The target is a DUF2922 domain-containing protein from a Bacillota bacterium.

Target sequence: METTLQLVFLNAGGGRVTLSIPQPLADLTAVTVEAAMDQIINANVFVSAGGGLTSKVRAVLVSRQTEEIAEF

Starting antibody Fv, with heavy (HC) and light (LC) chains each numbered sequentially: VH: QVQLVESGGGVVQPGRSLRLSCAASGFSVSDYHMHWVRQAPGKGLEWVALIHLFTGKQYYADSVKGRFTISRDNSKNTVYLQVNTLRAEDTALYYCAREMYNENTLTLLPFDYWGQGTLVTVSS VL: QSVLTQPPSVSAAPGQMVTISCSGSSSNYVLGLRSWYQHLPGTAPKLLIYDANKRPSGIPDRFSGSKSGTSVTLGITGLQTGDEADYYCGTYDLSLNELVFGGGTKLTVL

This is the structural model for those sequences.
């Protein structure tokens, strides 16, 4: 199973910016993720082509599984 | 061929200043976040400063904030580090490094090319 | 003080395998992205691993990156005398608001 944490923000231009973190920690909580997203915004070093990050949109865990049905 | 060549290091007394240069070839310095990283004798790598590709904003480690200034001259394809009010603990080999390109333009990605470094020795 | 913790040294004979660990505080874990650099004496540092497990062009597959719990690991198989170097992990530290490197690991090939 491959797991990616996607942190979605708005930038100053109103566009969406996604920071993808592969293989995130298993013990992350909504509280710790939200706090980290606030720190990312406040750090003001994460600037996109459409400007600095202004607000949080969502945090999503995406998992991909592959099941081999047959091998010939 | 990507290449970074630092210069401007030397032996100086405490409180003095130097300007370090990083001449780039094979890419434009305005297309990448550019960094300075230093290594004190017998110590590990320490990040020093960054200049942002889009905005030209400068960011500094707390240890050098207020004393060091990063800049660039796009016409010369060169990044500078002005190192003022030098202290003994600033003695180090100073590297210029290029951050990998990211189309989302978030900073703080790995450094795919480094120069050979320029030595700054602060000695009484 | 380094936020990223690495063993100060590791050693093994030619042909053997070593691993080098890199662990950080919980604030670093959200970003999760760690890179590995090789610093051979007298040369520029060289990127070995990015995005936890990816190799840039020209880096042989005997260098690998992996994640174990809250740590990341650089693996080197088929050790050669030319692998004798300092190895650093690096990332962004949210709590310091700075880019940081581990303290470095000196690899000795006996």
């Amino acid at each position: 199973m491959e797991t990616t944490l996607q942190l979605v923000f708005l930038n100053a231009g109103g566009g969406r910016v996604t920071l993808s973190i592969p293989q995130p920690l298993a013990d992350l909580t909504a509280v710790t993720v939200e706090a980290a997203m606030d720190q990312i915004i406040n750090a003001n070093v994460f600037v996109s082509a459409g400007g600095g990050l202004t607000s949080k949109v969502r945090a999503v865990l995406v998992s991909r599984q592959t099941e081999e049905i047959a091998e010939f | 061929q990507v290449q970074l060549v630092e210069s401007g290091g030397g032996v100086v007394q405490p409180g003095r200043s130097l300007r370090l240069s990083c001449a780039a070839s094979g890419f434009s310095v305005s297309d990448y976040h550019m960094h300075w990283v230093r290594q004190a004798p017998g110590k590990g790598l320490e990040w020093v400063a960054l200049i942002h590709l889009f905005t030209g904003k400068q960011y500094y480690a707390d240890s050098v904030k207020g004393r060091f200034t990063i800049s660039r001259d796009n016409s010369k394809n060169t990044v500078y580090l002005q190192v003022n009010t030098l202290r003994a603990e600033d003695t180090a080999l100073y590297y210029c490094a290029r951050e990998m390109y990211n189309e989302n333009t978030l900073t703080l990605l790995p450094f795919d090319y480094w120069g050979q470094g320029t030595l700054v020795t602060v000695s009484s | 003080q380094s936020v990223l913790t690495q063993p100060p040294s590791v050693s093994a004979a030619p042909g053997q395998m070593v691993t080098i660990s890199c662990s950080g505080s919980s604030s670093n874990y959200v970003l999760g992205l760690r890179s590995w650099y090789q610093h051979l004496p007298g040369t520029a540092p060289k990127l070995l691993i990015y995005d936890a497990n990816k190799r840039p062009s020209g880096i042989p597959d005997r260098f690998s990156g992996s994640k174990s719990g809250t740590s990341v690991t650089l693996g080197i198989t088929g050790l050669q005398t030319g692998d004798e170097a300092d190895y650093y992990c690096g990332t962004y530290d949210l709590s310091l608001n700075e880019l940081v490197f581990g303290g470095g690991t000196k690899l000795t090939v006996l």

Nothing was measured at the bench; all structures and effects on binding are model predictions.

## Step 1: HC H52N + F54Y

In CDR-H2, HC His52 lay against target Val47, and HC Phe54 against Ser48 and Ala49. I'd call the pair a predicted winner for binding, and it became the incumbent. The asparagine hydrogen-bonded to the target backbone at Asn44, while the tyrosine did so at Ser48 and touched Gly51. Polar groups probably suit this loop's exposed backbone, though neither edit can be credited alone.

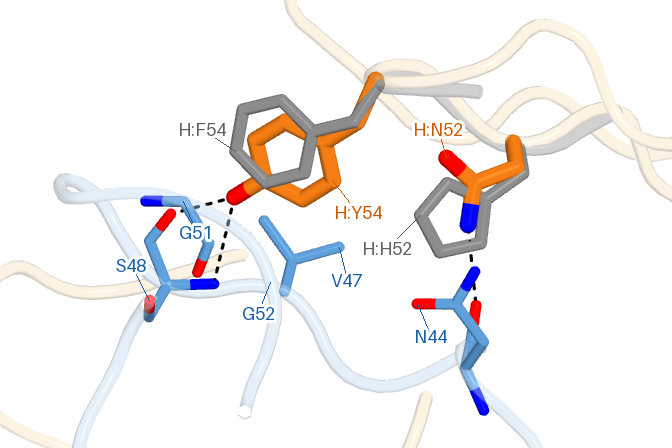
HC H52N + F54Y by target Asn44, Val47, Ser48 and Gly51, with old side chains gray, new ones orange and target residues blue. These views use one predicted model apiece and draw its polar contacts as dashes; a bond that most other predictions lack is treated as absent in the text.

## Step 2: HC H33W + N104V

HC His33 hydrogen-bonded to the backbone of target Val45 and contacted Val47; HC Asn104 grazed target Arg16 through Thr18. Predicted binding went down. Both replacements made only faint contact, and HC Leu106 lost target Phe9. Losing the histidine's hydrogen bond may have contributed.

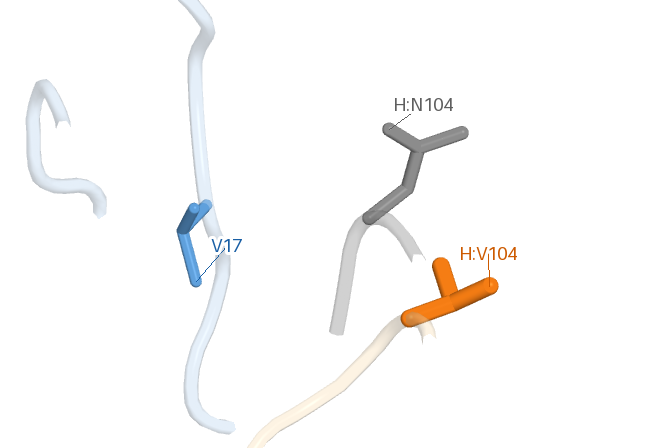
HC N104V beside target Val17.

## Step 3: HC L53F + N104I

HC Leu53 rested on target Val47, and HC Asn104 skirted the Arg16–Thr18 strand. When modeled, these edits appeared to impair binding severely. The complex could not be placed reliably, leaving no contacts to explain why.

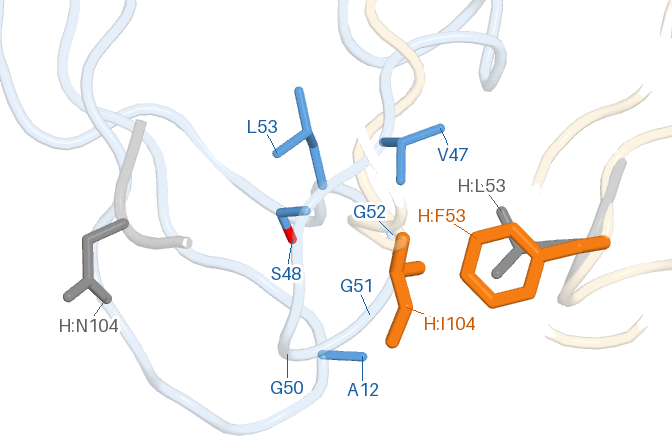
HC L53F + N104I laid onto the earlier pose, near target Val47, Ser48 and Gly50.

## Step 4: HC L53F

Here only HC Leu53, the neighbor of target Val47, changed. The mutant was expected to bind about as well as the incumbent, which stayed. The phenylalanine merely brushed target Ser48, while HC Tyr101 gained a hydrogen bond to the backbone of target Ala49. The previous loss therefore probably came from N104I or the combination.

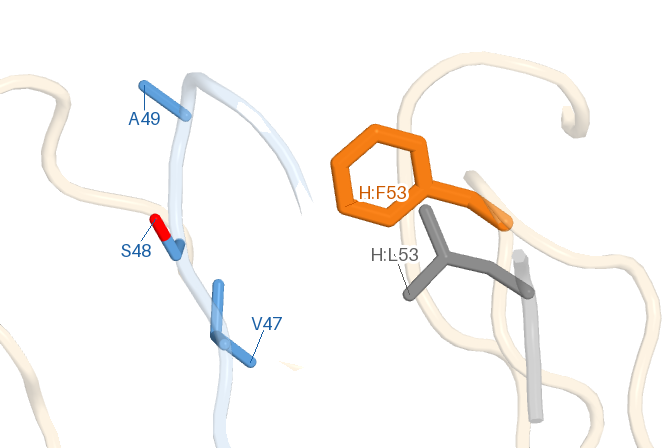
HC L53F near target Val47, Ser48 and Ala49.

## Step 5: HC Y101I + N102E

In CDR-H3, HC Tyr101 contacted target Val47 and Ala49, while HC Asn102 had no steady partner. I'd count this as a predicted gain, and both edits were carried forward. The isoleucine kept Ala49, the glutamate grazed it, and HC Tyr54 reached Val47, although HC Leu106 lost target Val17. A smaller hydrophobe may have let the loops settle together.

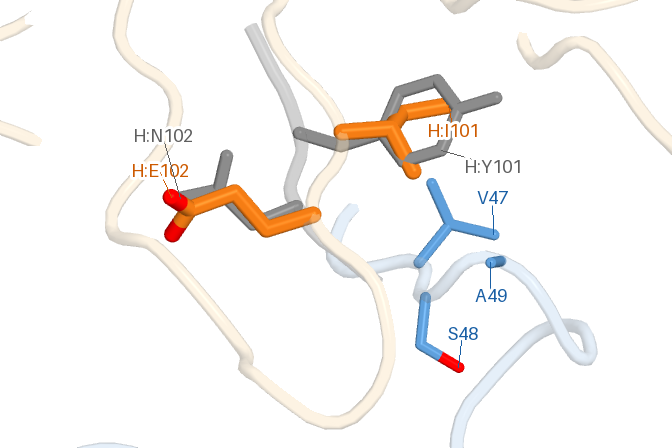
HC Y101I + N102E near target Val47, Ser48 and Ala49.

## Step 6: LC L33I + N97T

LC Leu33 in CDR-L1 sat against target Leu19 and Ile21; LC Asn97 in CDR-L3 skimmed Ala43. Computed binding fell. Neither replacement held a contact, and gains elsewhere, at target Ser20, Pro22 and Gly52, did not compensate. Isoleucine branches closer to the backbone than leucine and may fit this hydrophobic strand poorly.

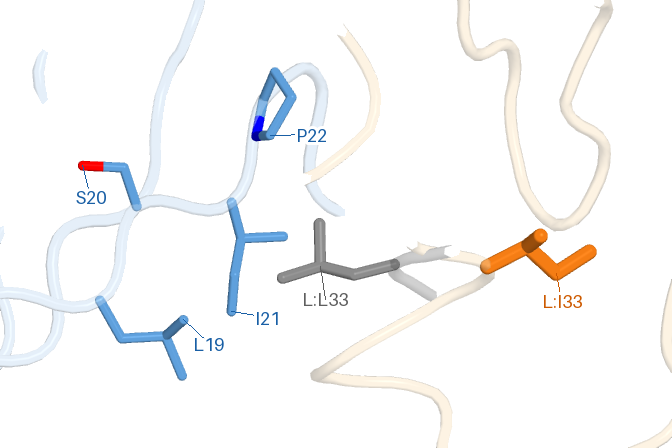
LC L33I by target Leu19 through Pro22.

## Step 7: HC T107R + LC L31D

HC Thr107 lightly touched target Leu19 and Phe46, and LC Leu31 nestled against Ile21 and Ile40. In the model, the pair appeared to weaken binding drastically. No trustworthy pose emerged. Both edits put charge against hydrophobic surface, where shedding water is costly, so either could have been responsible.

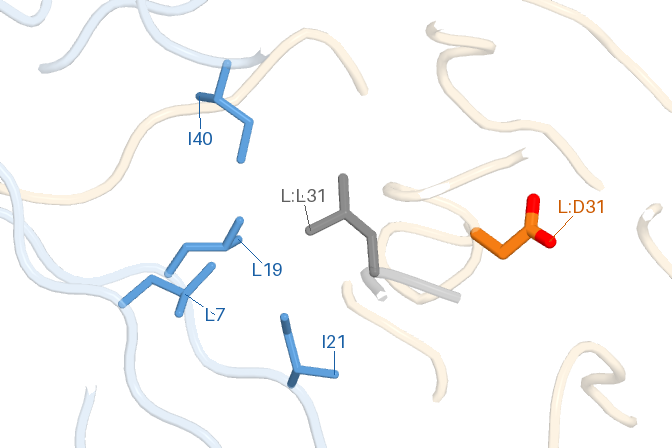
LC L31D laid onto the earlier pose, among target Leu7, Leu19, Ile21 and Ile40.

## Step 8: HC E102S + LC Y29P

HC Glu102 grazed target Ala49, and LC Tyr29 leaned on Leu25. This mutant was predicted to bind far less avidly than the incumbent. The serine had no steady contact, and the proline hardly reached Leu25. HC Asn104 lost its backbone hydrogen bond with target Thr18, and LC Leu33 lost Leu19. Proline may have distorted CDR-L1, though the serine could also have contributed.

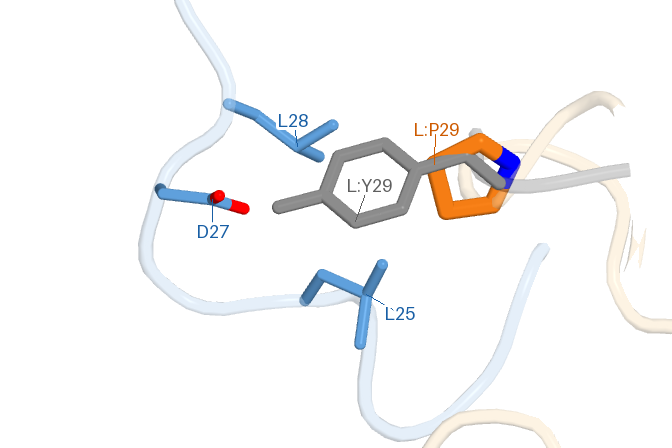
LC Y29P near target Leu25, Asp27 and Leu28.

## Step 9: HC E99D + L106H

HC Glu99 just reached target Val45. HC Leu106 lay among target Phe9, Leu19, Phe46 and Leu53, pairing its backbone with Thr18. I'd call this a predicted loser. The aspartate made no steady contact; the histidine kept Phe46 and hydrogen-bonded to the backbone of Val47, but gave up the leucine's other partners. A polar ring probably suited this greasy pocket poorly.

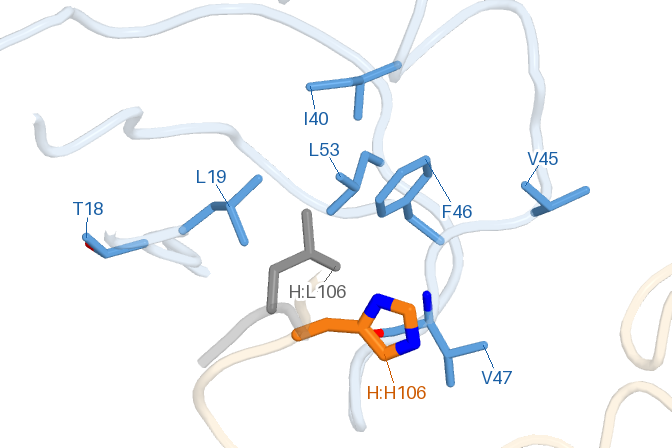
HC L106H near target Thr18, Leu19, Phe46, Val47 and Leu53.

## Step 10: HC T105E

HC Thr105 made glancing contact with target Val17 and Thr18. Predicted binding went up, and this became the incumbent. The glutamate only brushed Thr18, while HC Leu109 gained target Val45. With no salt bridge evident, the benefit may have come indirectly through the shape of CDR-H3.

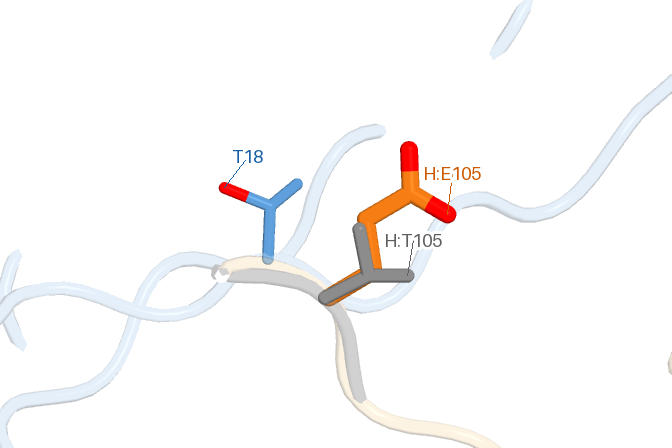
HC T105E beside target Thr18.

## Step 11: HC I101T

HC Ile101 by then covered target Val47, Ser48 and Ala49. Modeling the threonine suggested badly impaired binding. It kept only a faint touch on Val47, and LC Val30 lost target Leu28 and Thr32. Threonine is branched like isoleucine but smaller and polar, so nonpolar bulk seemed to matter here.

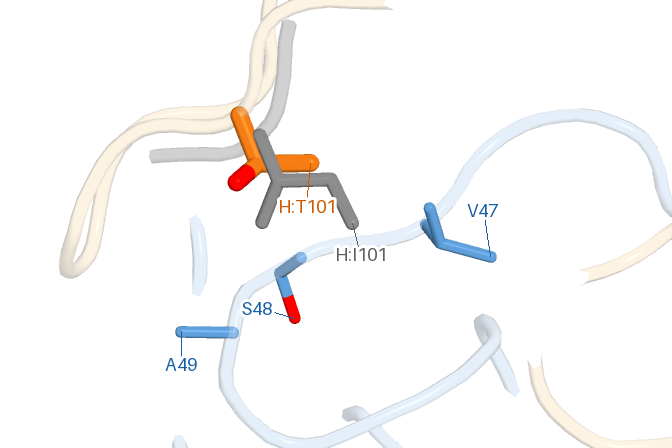
HC I101T near target Val47, Ser48 and Ala49.

## Step 12: HC E99P

HC Glu99 still lay at the fringe of target Val45. The mutant was expected to bind much like the incumbent and was not kept. Proline made no steady contact, and HC Tyr54 traded its backbone partner, target Ser48, for Gly52. The glutamate apparently contributed little.

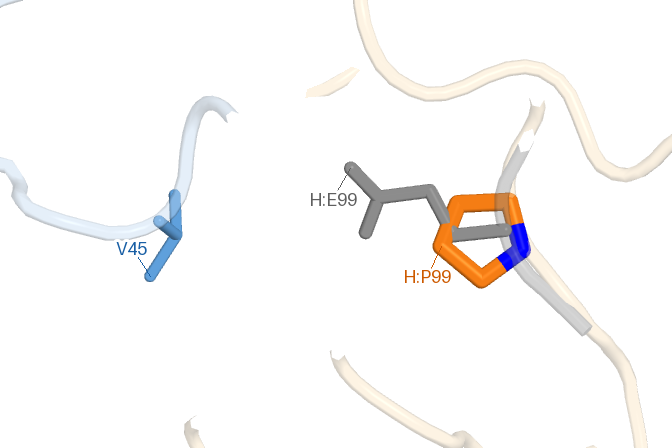
HC E99P near target Val45.

## Step 13: HC E99S + LC A52V

HC Glu99 skimmed target Val45, as LC Ala52 in CDR-L2 did Pro22. I'd call the pair neutral for predicted binding, and the incumbent stood. The serine had no steady partner; the valine met Pro22 more fully, but LC Val30 lost target Thr32. This tolerance at HC 99 pointed toward L106H as the likelier problem in step 9.

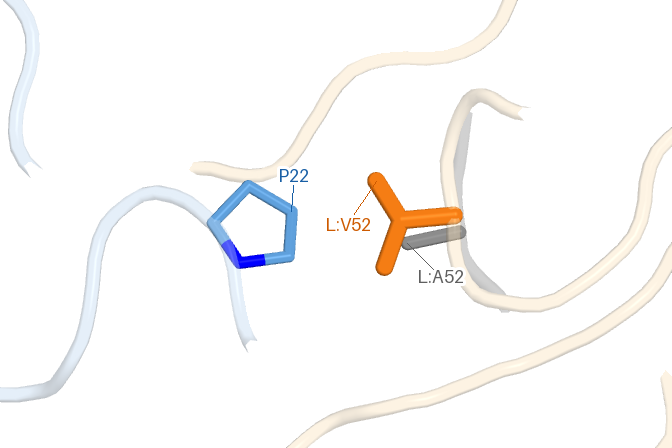
LC A52V beside target Pro22.

## Step 14: HC E103S + LC L94S

HC Glu103 rested against target Ala49, and LC Leu94 against Gln39, Ile40 and Phe46. Computed binding dropped sharply. LC Ser94 hydrogen-bonded to Gln39 but abandoned the hydrophobic pair. HC Ser103 made only faint contacts, and HC Glu102 lost its backbone bond with Ala49. The new hydrogen bond probably could not repay the packing lost at both sites.

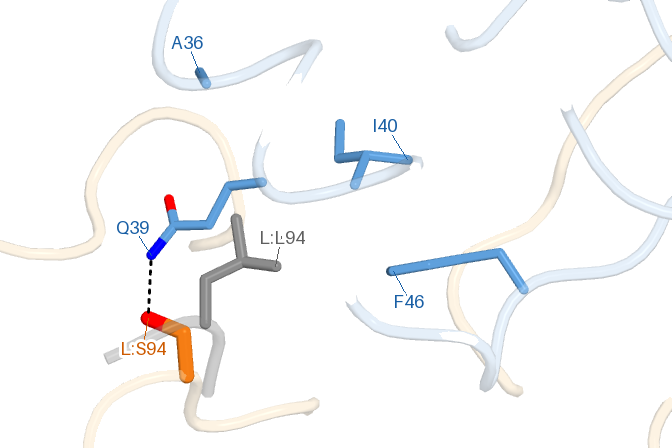
LC L94S near target Ala36, Gln39, Ile40 and Phe46.

## Step 15: HC N52H

HC Asn52 now only grazed target Asn44, and this edit restored the starting histidine. It appeared to enhance binding in the model and was carried forward. The histidine hydrogen-bonded to the backbone of Asn44, and HC Leu106 regained target Val17, though HC Glu103 loosened from Ala49. The longer side chain may have reached better in this context, hinting that F54Y drove the gain in step 1.

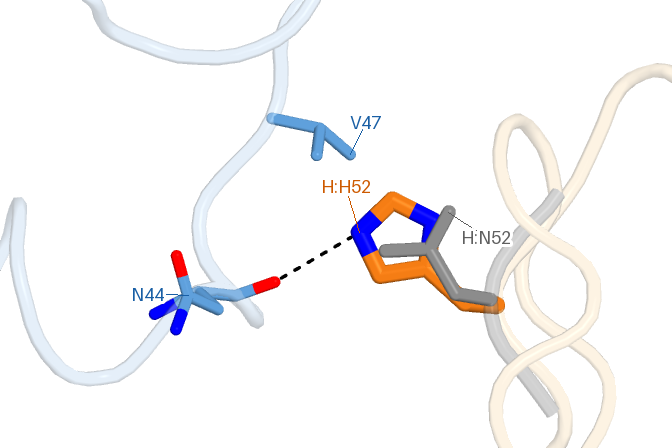
HC N52H near target Asn44 and Val47.

## Step 16: LC Y29E + N97Y

LC Tyr29 leaned on target Leu25, while LC Asn97 had no steady partner. The mutant was predicted to bind about as avidly as the incumbent, which remained. The glutamate scarcely touched Leu25, the new tyrosine met target Ala43, and HC Leu106 lost Phe46. Gains and losses may have canceled.

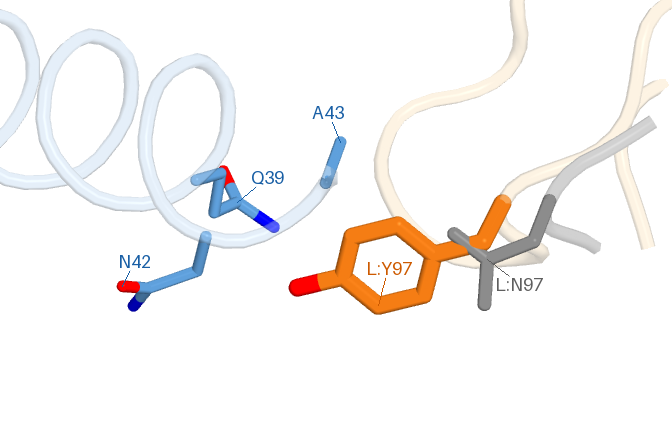
LC N97Y near target Gln39, Asn42 and Ala43.

## Step 17: HC E103Q + L109D

HC Glu103 skirted target Val17, Ser48 and Ala49; HC Leu109 lay against Val45 and Phe46. I'd call this a heavy predicted loss. Neither replacement kept a contact, and HC His52 and Tyr54 lost hydrogen bonds to the target loop. A carboxylate facing hydrophobic residues seemed the likelier cause, though it was not tested alone.

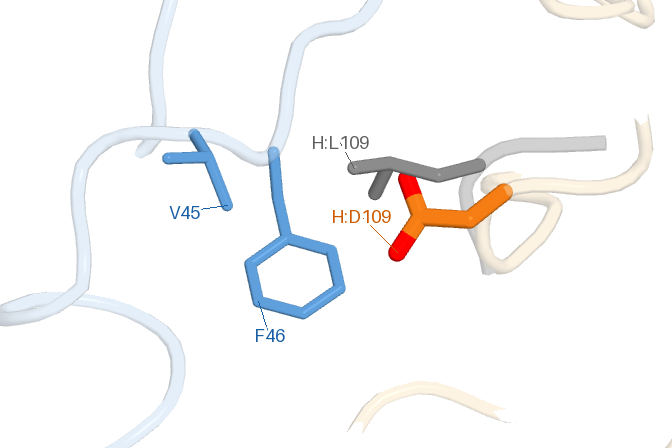
HC L109D near target Val45 and Phe46.

## Step 18: HC Y32H + LC N97Y

Neither HC Tyr32 in CDR-H1 nor LC Asn97 touched the target steadily. Predicted binding stayed put, as did the incumbent. The histidine made no steady contact either, and the tyrosine again met target Ala43, apparently too peripheral a contact to matter.

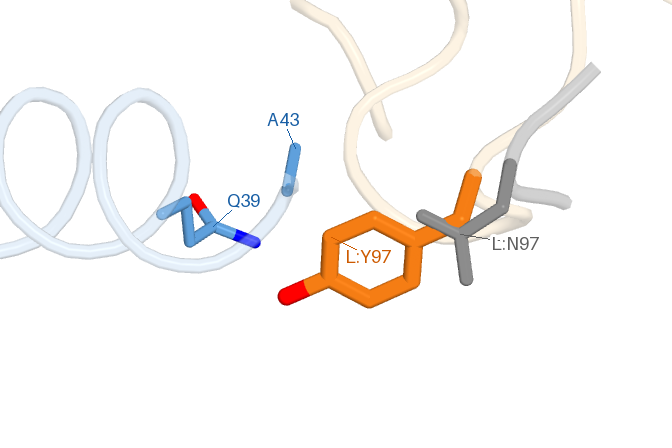
LC N97Y near target Gln39 and Ala43.

## What the predictions favor

The best design came from step 15 and carried HC F54Y + Y101I + N102E + T105E. It was predicted to bind far better than the start, with a confidently modeled interface.

Final sequence: VH: QVQLVESGGGVVQPGRSLRLSCAASGFSVSDYHMHWVRQAPGKGLEWVALIHLYTGKQYYADSVKGRFTISRDNSKNTVYLQVNTLRAEDTALYYCAREMIEENELTLLPFDYWGQGTLVTVSS VL: QSVLTQPPSVSAAPGQMVTISCSGSSSNYVLGLRSWYQHLPGTAPKLLIYDANKRPSGIPDRFSGSKSGTSVTLGITGLQTGDEADYYCGTYDLSLNELVFGGGTKLTVL

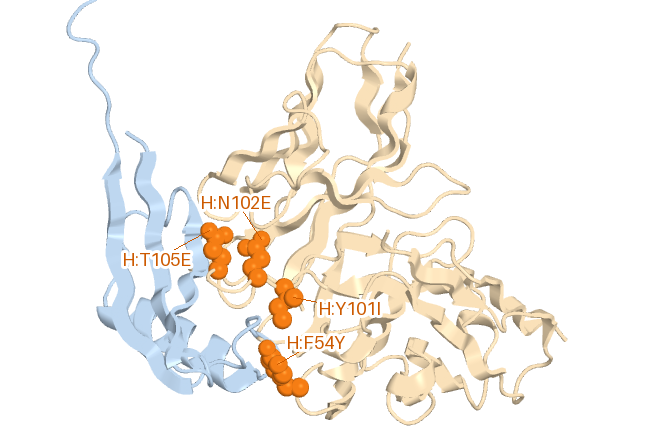
The final complex, with the target pale blue, the binder pale orange and side chains that differ from the start as orange spheres.

The predictions favor nonpolar side chains across the target's hydrophobic face: HC Leu106 among Phe9, Val17, Leu19 and Phe46; HC Leu109 on Val45 and Phe46; LC Leu31 and Leu33 over Leu19, Ile21 and Ile40; and LC Leu94 on Ile40 and Phe46.

Along the target's Asn44–Gly51 loop, they favor backbone hydrogen bonds from HC His33, His52 and Tyr54, with the nonpolar bulk of HC Ile101 alongside. In CDR-H3, the preferred design had glutamates at HC 102 and 105, with backbone pairing to target Thr18 and Ala49. HC 32 and 99 looked fairly permissive.

The predictions argue against shrinking HC Ile101 to threonine and, from paired edits only, against polar or charged replacements for those leucines, valine or isoleucine at HC 104, and proline at LC 29. An added hydrogen bond did not rescue variants that gave up hydrophobic packing.